# A nanobody against the MliC family protein of Paradevosia shaoguanensis

Target sequence: MRTAAAALISLSLVAPALAIEPTMQIVIPLGANAQQDLKTYQCEGIDEPLAVQYVNSEPTYLAFVPVEGEKRLFVNALAASGVKYVSGQYVWWTKGASADLYDETKGEDAPPISCTEVTDTP

Starting nanobody (VHH, 118 residues): QVQLVETGGGLVQPGGSLKLSCAASGSSIRHFNMGWYRQAPGKQRELVATMNVDGETYSEDSVKGRFTISRDNAKNTVYLQMNSLKPEDTAVYYCNAVDVGDGGKEYWGQGTQVTVSS

Folding the sequences together gives this model.
Amino acid sequence: MRTAAAALISLSLVAPALAIEPTMQIVIPLGANAQQDLKTYQCEGIDEPLAVQYVNSEPTYLAFVPVEGEKRLFVNALAASGVKYVSGQYVWWTKGASADLYDETKGEDAPPISCTEVTDTP
Amino acid sequence: QVQLVETGGGLVQPGGSLKLSCAASGSSIRHFNMGWYRQAPGKQRELVATMNVDGETYSEDSVKGRFTISRDNAKNTVYLQMNSLKPEDTAVYYCNAVDVGDGGKEYWGQGTQVTVSS
């Protein structure tokens, strides 16, 4: 009979206090002609410029639009004119240099936040 | 850069037909919302018909049932078939392209004249 008393040193591996929020990764395949573009808008009633990132690879068309300080994912939707993107209650609607942010919880007749692209390029 | 060239305009009698073409160059129209607008003398430019990237269409009420928008991605071309033409359809017709992938950057052709007269 061999009784080995092994002293178990419980090493509590306390991971360093990392401020890691839960995340989810969604992989969207992008083709050879995939594009990302960053556009800056000046919006009525908002002093800071709004930075909007567009990601496209047919048939996927996305916009990341800051709303109340938080970047939201918007997805392209059907429109009679311009380009419509939707994210829950919000609609980001663009045409040329113009863009409007709607909040559908405020009713269909509520005016949007009107934005204009700020660009130094032609 | 994207260029749009309209063709197929002309003089036609009431009740006649025309087919407009819009040839695009500089990019594939696959990722564009394509459209036709028109402007009559002394009036603002108005929407006639559009087609989204997925093929869904819209037509203004005054032309619904008479005008049909279509596209041929292989030819990089958009069409407007105009039937049962009326004098009030007389206008310059413009091709419009809105880049869905570029946040709605907009392109216009120079237009083609359509005249409906006896």

Residues are numbered sequentially along each chain, without an antibody numbering scheme. The site centered on the target's A77–G82 loop and the strand residues around it, including D37, K39, N56, Y61, V83, Y85, T94 and K95. At the start, the binder's CDR2 lay against the loop, CDR1 reached the target's E58, Y61 and G82, and CDR3 ran across the strands.

All structures and outcomes here were computed, and none was measured in an experiment. In each round a script mutated the best design so far, called the template, and the result was compared with that template.

## CDR2, the target loop and the flanks of CDR3

Round 1 made N52->F in CDR2, which was predicted to destabilize the complex greatly. The binder's N52 had rested against the target's L78 and hydrogen-bonded to the backbone of A79. Phenylalanine is larger and its side chain cannot make that bond, so either bulk or lost polarity may have been responsible. The mutant could not be placed reliably on the target, leaving no new contacts to examine.

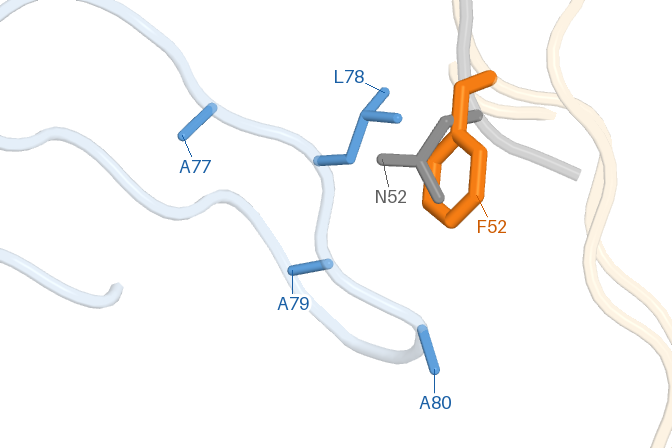
The binder's N52->F beside target residues A77–A80, with the old side chain gray, the new one orange and the target's residues blue. These views use one predicted model apiece and draw its polar contacts as dashes; the text follows the consensus of the predictions, so the two can differ.

In round 2, E56->Y made the nanobody more likely to bind, by the model. Both the old glutamate and the new tyrosine lay against the target's L78. An aromatic ring is a more natural neighbor for leucine than a charged carboxylate, which probably accounted for the gain. The template now carried Y56.

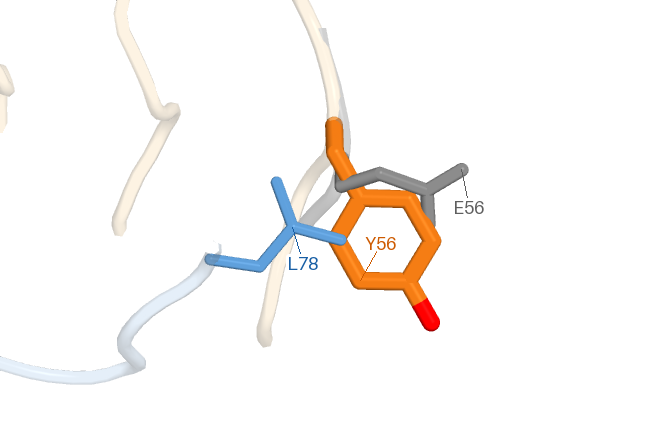
The binder's E56->Y beside the target's L78.

Round 3 combined Y58->N in CDR2 with D99->E in CDR3, and the pair was predicted to be strongly destabilizing. The binder's Y58 had covered the target's A79 and A80, whereas asparagine reached only A80. Position 99 stayed at the margin, grazing the target's V83 before and both Q35 and V83 after, and the binder's H31 gained a hydrogen bond to the target's Y61. Losing the ring over the alanines was a plausible cause, though the two mutations were not tested apart.

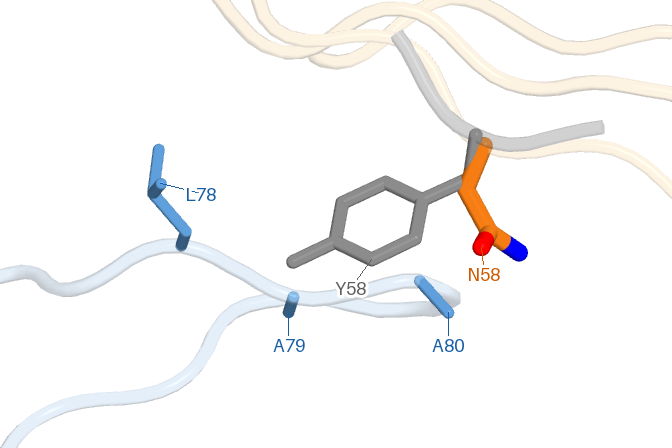
The binder's Y58->N beside the target's L78, A79 and A80.

Round 4 tried N52->F again, now on the template containing Y56, and the model found the mutant far less likely to bind. As before, a design that had given up the asparagine's contacts with the target's L78 and A79 yielded no dependable binding geometry.

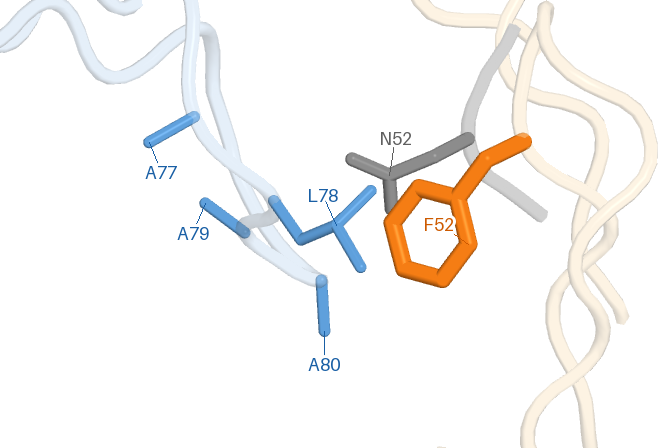
The binder's N52->F beside the target's A77, L78, A79 and A80.

Y58->I and E106->D came together in round 5 and were predicted to destabilize the complex. Isoleucine kept the tyrosine's contacts with the target's A79 and A80. In CDR3, the binder's E106 had leaned on the target's K95 and formed a salt bridge with it, while the shorter aspartate only brushed G96. The cost could have come from that lost pairing, from replacing a flat ring with a branched side chain, or from both.

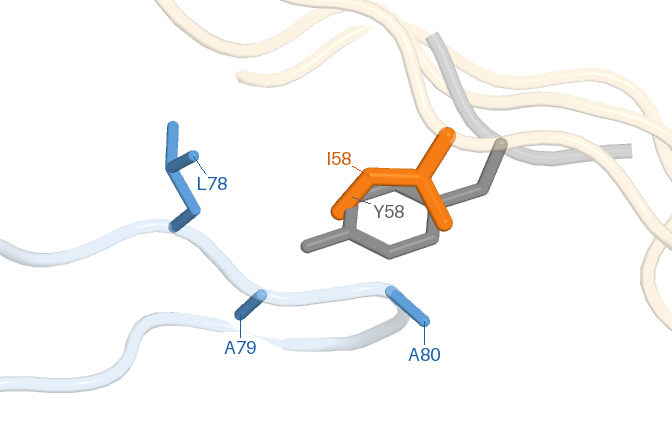
The binder's Y58->I beside target residues L78–A80.

## The surface around target residues 76–85

With V100->I in round 6, the nanobody became less likely to bind, by the model. The binder's V100 had sat against the target's Y61 and V83, with its backbone hydrogen-bonded to Y85. Isoleucine kept all of this and also reached N76, but the binder's V53 lost its packing against the target's Y61, as did D102 against K39. The extra methyl group may have nudged the neighboring residues away from the surface.

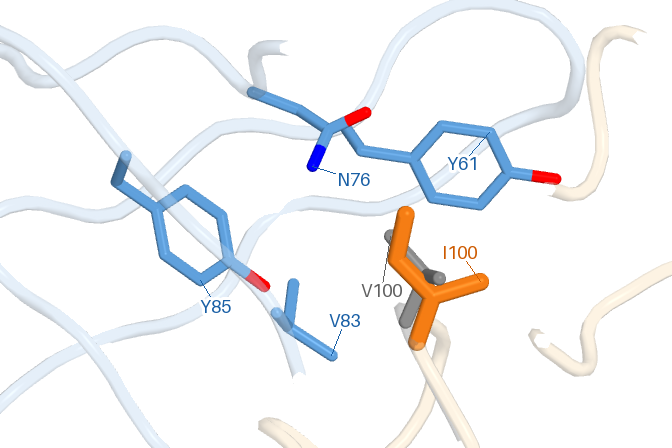
The binder's V100->I among the target's Y61, N76, V83 and Y85.

Round 7 paired T50->S with Y58->F, both in CDR2, and was predicted to stabilize the complex. Serine preserved the threonine's hydrogen bond to the backbone of the target's A80. Phenylalanine covered A79 and A80 as tyrosine had, and extended to L78. The binder's framework residue L47 also came against the target's A80, and its V98 against V83. Trimming a methyl and a hydroxyl seemed to let this nonpolar patch fit more closely, although neither mutation could be credited alone. Both entered the template.

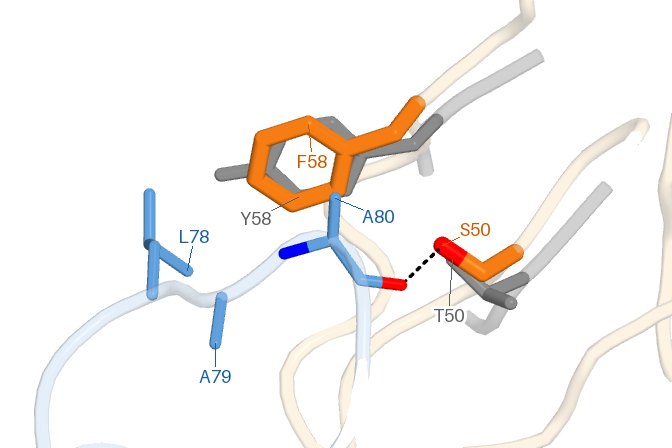
The binder's Y58->F and T50->S beside the target's L78, A79 and A80.

V98->A, in round 8, gave a design more likely to bind, by the model. Valine had touched the target's G82 and V83, and alanine kept only G82. Further along CDR3, V100 reached the target's N76, the G103 backbone gained a hydrogen bond to Y85, and E106 settled against G96. Meanwhile the binder's Y37 lost its hydrogen bonds to the target's S81 and K95, and E106 lost its salt bridge to K95. The smaller side chain apparently let CDR3 reseat in a way that outweighed those losses. A98 was carried forward.

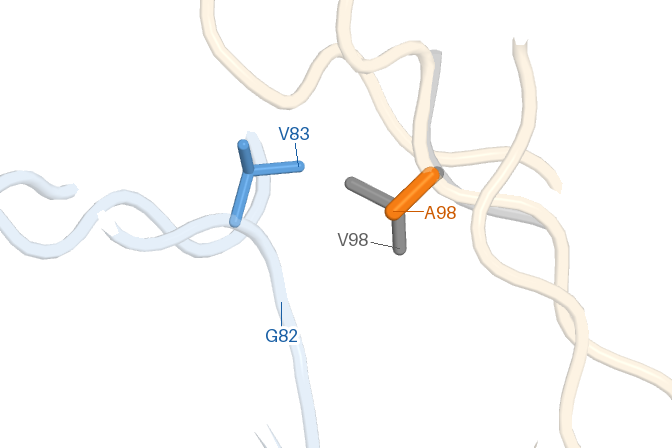
The binder's V98->A beside the target's G82 and V83.

Round 9 introduced N52->Y, and a large destabilization was predicted. Tyrosine stayed against the target's L78 but traded the bond to the A79 backbone for bonds to N76 and the A77 backbone. The binder's N33 picked up a hydrogen bond to the target's A79, and G101 one to N56. However, the binder's F58 came away from L78, and V100 lost its contact with N76 and its bond to Y85. Taken with the phenylalanine results, this suggested that a ring at position 52 was too bulky, even one able to hydrogen-bond.

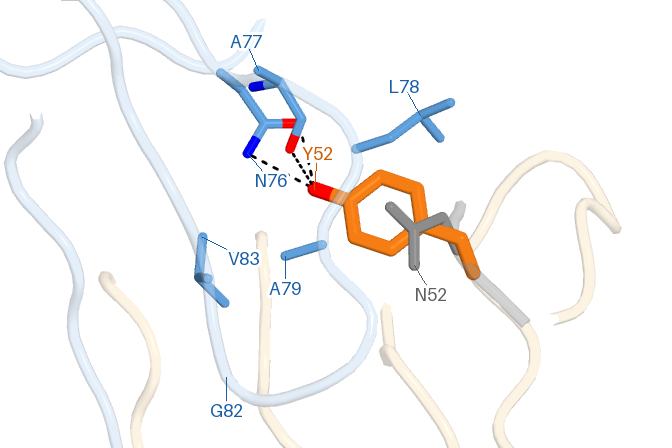
The binder's N52->Y beside the target's N76, A77, L78, A79, G82 and V83.

## The CDR3 tip, the target strands and binder position 56

Round 10 made Y56->G and G101->D, leaving the nanobody much less likely to bind, by the model. Glycine at 56 gave up nearly all contact with the target's L78. The binder's G101 had only skimmed the target's Y54, N56 and Y61, and aspartate lay against Q35 instead. The binder's V53 gained contact with the target's Y61 as H31 lost it, and V100 lost its hold on N76 and Y85. Uncovering the leucine and placing a second acid beside the binder's D102 were both possible causes.

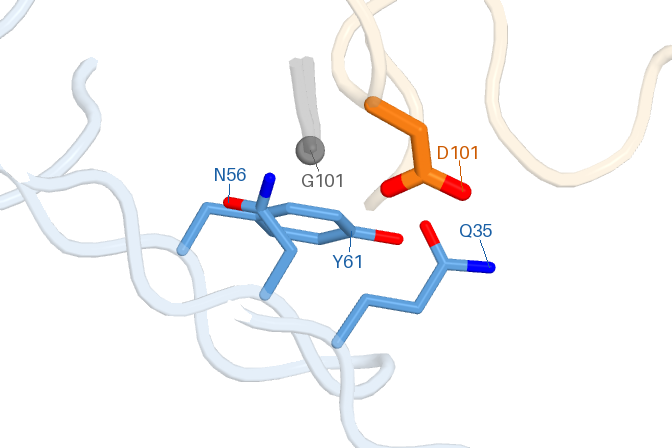
The binder's G101->D near the target's Q35, N56 and Y61.

In round 11, F58->I together with G104->E was predicted to destabilize the complex severely. Isoleucine touched only the target's A80, where phenylalanine had spanned L78 to A80. The binder's G104 had lain lightly over the target's V83, Y85, T94 and G96, and glutamate made only glancing contact with Y41 and G96. The backbone hydrogen bonds from the binder's D102 to the target's K39 and from G103 to Y85 both disappeared. This round could not apportion the loss between the mutations.

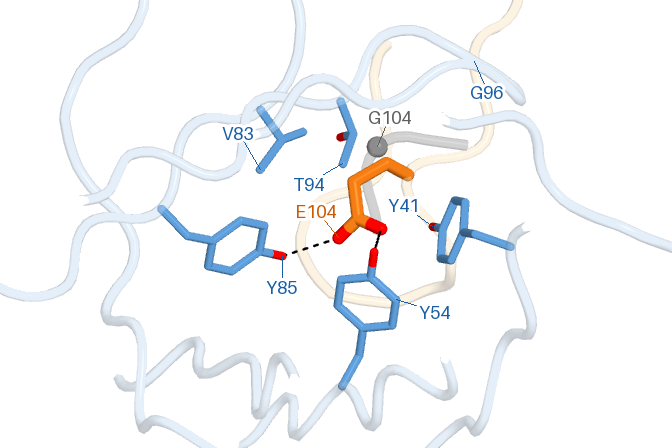
The binder's G104->E near the target's Y41, Y54, V83, Y85, T94 and G96.

Round 12 tested G104->R alone, and the model rated it far less likely to bind. Where glycine had made only light contacts, arginine lay along the target's E117 and formed a salt bridge with it. Yet the same backbone bonds, from the binder's D102 and G103 to the target's K39 and Y85, were lost. The new charge pair evidently did not make up for disturbing the CDR3 tip.

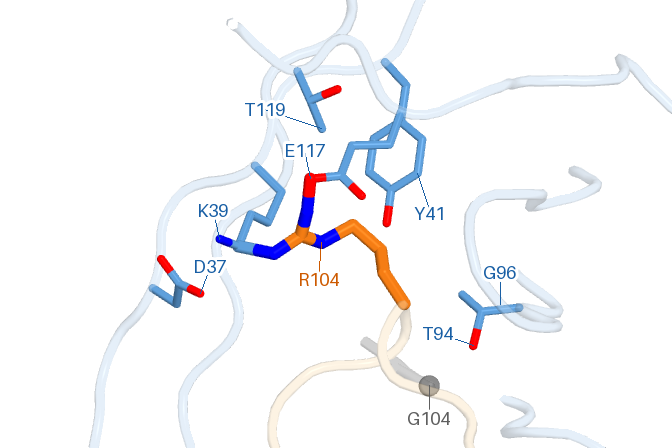
The binder's G104->R near the target's D37, K39, Y41, T94, G96, E117 and T119.

For G104->V in round 13, the prediction was a sharply destabilized complex. Valine made close contact with the target's K39, Y41, A97 and E117, and the binder's G101 gained a backbone bond to the target's N56, but the D102 and G103 bonds broke again. Acidic, basic and nonpolar replacements had now all been accompanied by this loss. Position 104 therefore seemed to need glycine, either for its small size or for the backbone angles it permits.

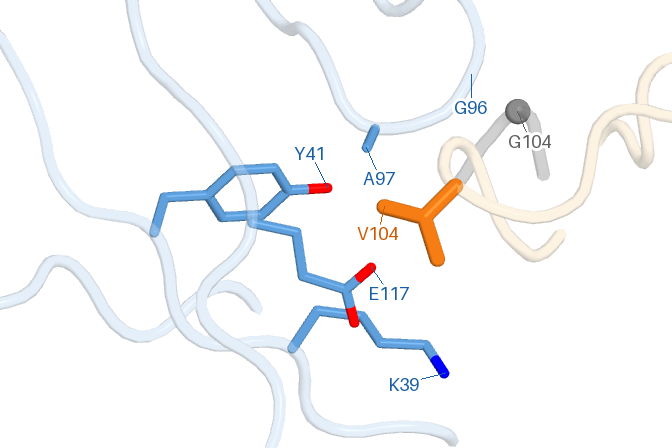
The binder's G104->V near the target's K39, Y41, G96, A97 and E117, with the old binder laid onto the new pose.

Round 14 made G103->I, which was less likely to bind, by the model. The glycine backbone had hydrogen-bonded to the target's Y85 and T94. Isoleucine bonded through its backbone to K39 instead and pressed its side chain against Y54, V83, Y85 and T94. The binder's D102 lost its own backbone bond to K39, and V100 lost its contacts with N76 and Y85. The added nonpolar contact appeared to come at the price of a displaced backbone.

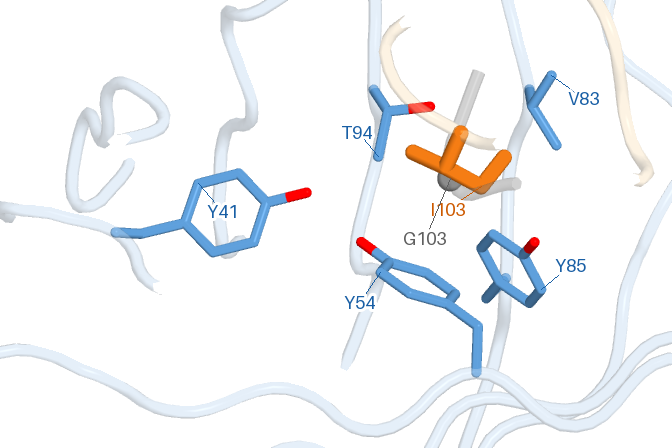
The binder's G103->I among the target's Y41, Y54, V83, Y85 and T94.

Y56->S and D102->A, in round 15, left the predicted stability essentially unchanged, and the template was retained. Serine still touched the target's L78, so a ring was not required for that contact. The binder's D102 had formed a salt bridge with the target's K39 while sitting close to the like-charged D37. Alanine removed both the attraction and the repulsion and kept the backbone bond to K39. Those charge effects may have cancelled, or one mutation may have offset the other.

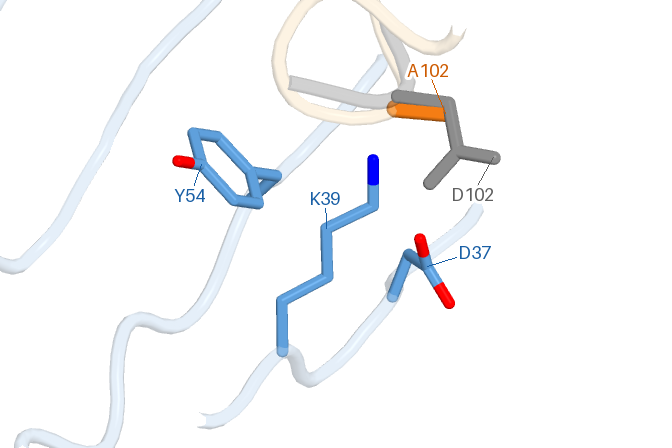
The binder's D102->A near the target's D37, K39 and Y54.

Round 16 made G101->Y, and by the model the mutant was about as likely to bind as the template, which stayed in place. Unlike the lightly touching glycine, tyrosine lay against the target's Q35, N56 and Y61. It hydrogen-bonded to the backbone of the target's N33 and E58, and through its own backbone to Q35 and N56. The binder's V53 replaced H31 against Y61, and V100 lost its contacts with N76 and Y85. Gains and losses seemed to balance, so the V100 losses, also seen in rounds 9, 10 and 14, did not always mean a poorer design.

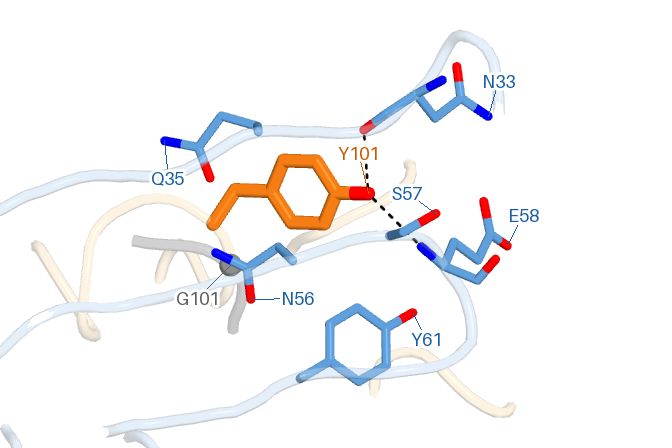
The binder's G101->Y near the target's N33, Q35, N56, S57, E58 and Y61.

## The whole interface

The best design was the template from round 8, carrying T50->S, E56->Y, Y58->F and V98->A. By the model it was far more likely to bind than the starting nanobody, and its interface was predicted with confidence.

Final sequence: QVQLVETGGGLVQPGGSLKLSCAASGSSIRHFNMGWYRQAPGKQRELVASMNVDGYTFSEDSVKGRFTISRDNAKNTVYLQMNSLKPEDTAVYYCNAADVGDGGKEYWGQGTQVTVSS

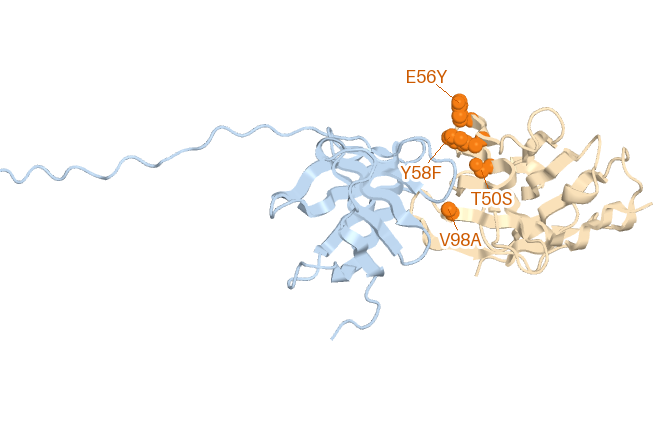
The final complex, with the target pale blue, the binder pale orange and the side chains that differ from the start as orange spheres.

## What the target wants from a binder

At the target's L78–A80, the predictions favored nonpolar cover combined with small polar residues that bond to the loop's backbone. In the binder, that meant phenylalanine at 58, supported by L47, with serine at 50 and asparagine at 52. Tyrosine was preferred to glutamate at 56, although serine was tolerated there alongside D102->A. Rings at 52 were strongly disfavored. Designs without a ring at 58 also fared poorly, though each carried a second mutation. CDR1 completed this side, with R30 in a salt bridge to the target's E58, H31 against Y61 and N33 bonded to the G82 backbone.

Across the strands, the predictions favored a compact CDR3 whose backbone could hydrogen-bond to the target's K39, Y85 and T94. Alanine did better than valine at 98, valine did better than isoleucine at 100, and glycine was preferred at 103 and especially at 104. Position 101 accepted tyrosine without benefit, and the salt bridges from the binder's D102 and E106 appeared dispensable. The main thing to avoid was added bulk at 52, 100, 103 or 104, where even mutations that made new contacts were predicted to destabilize the complex.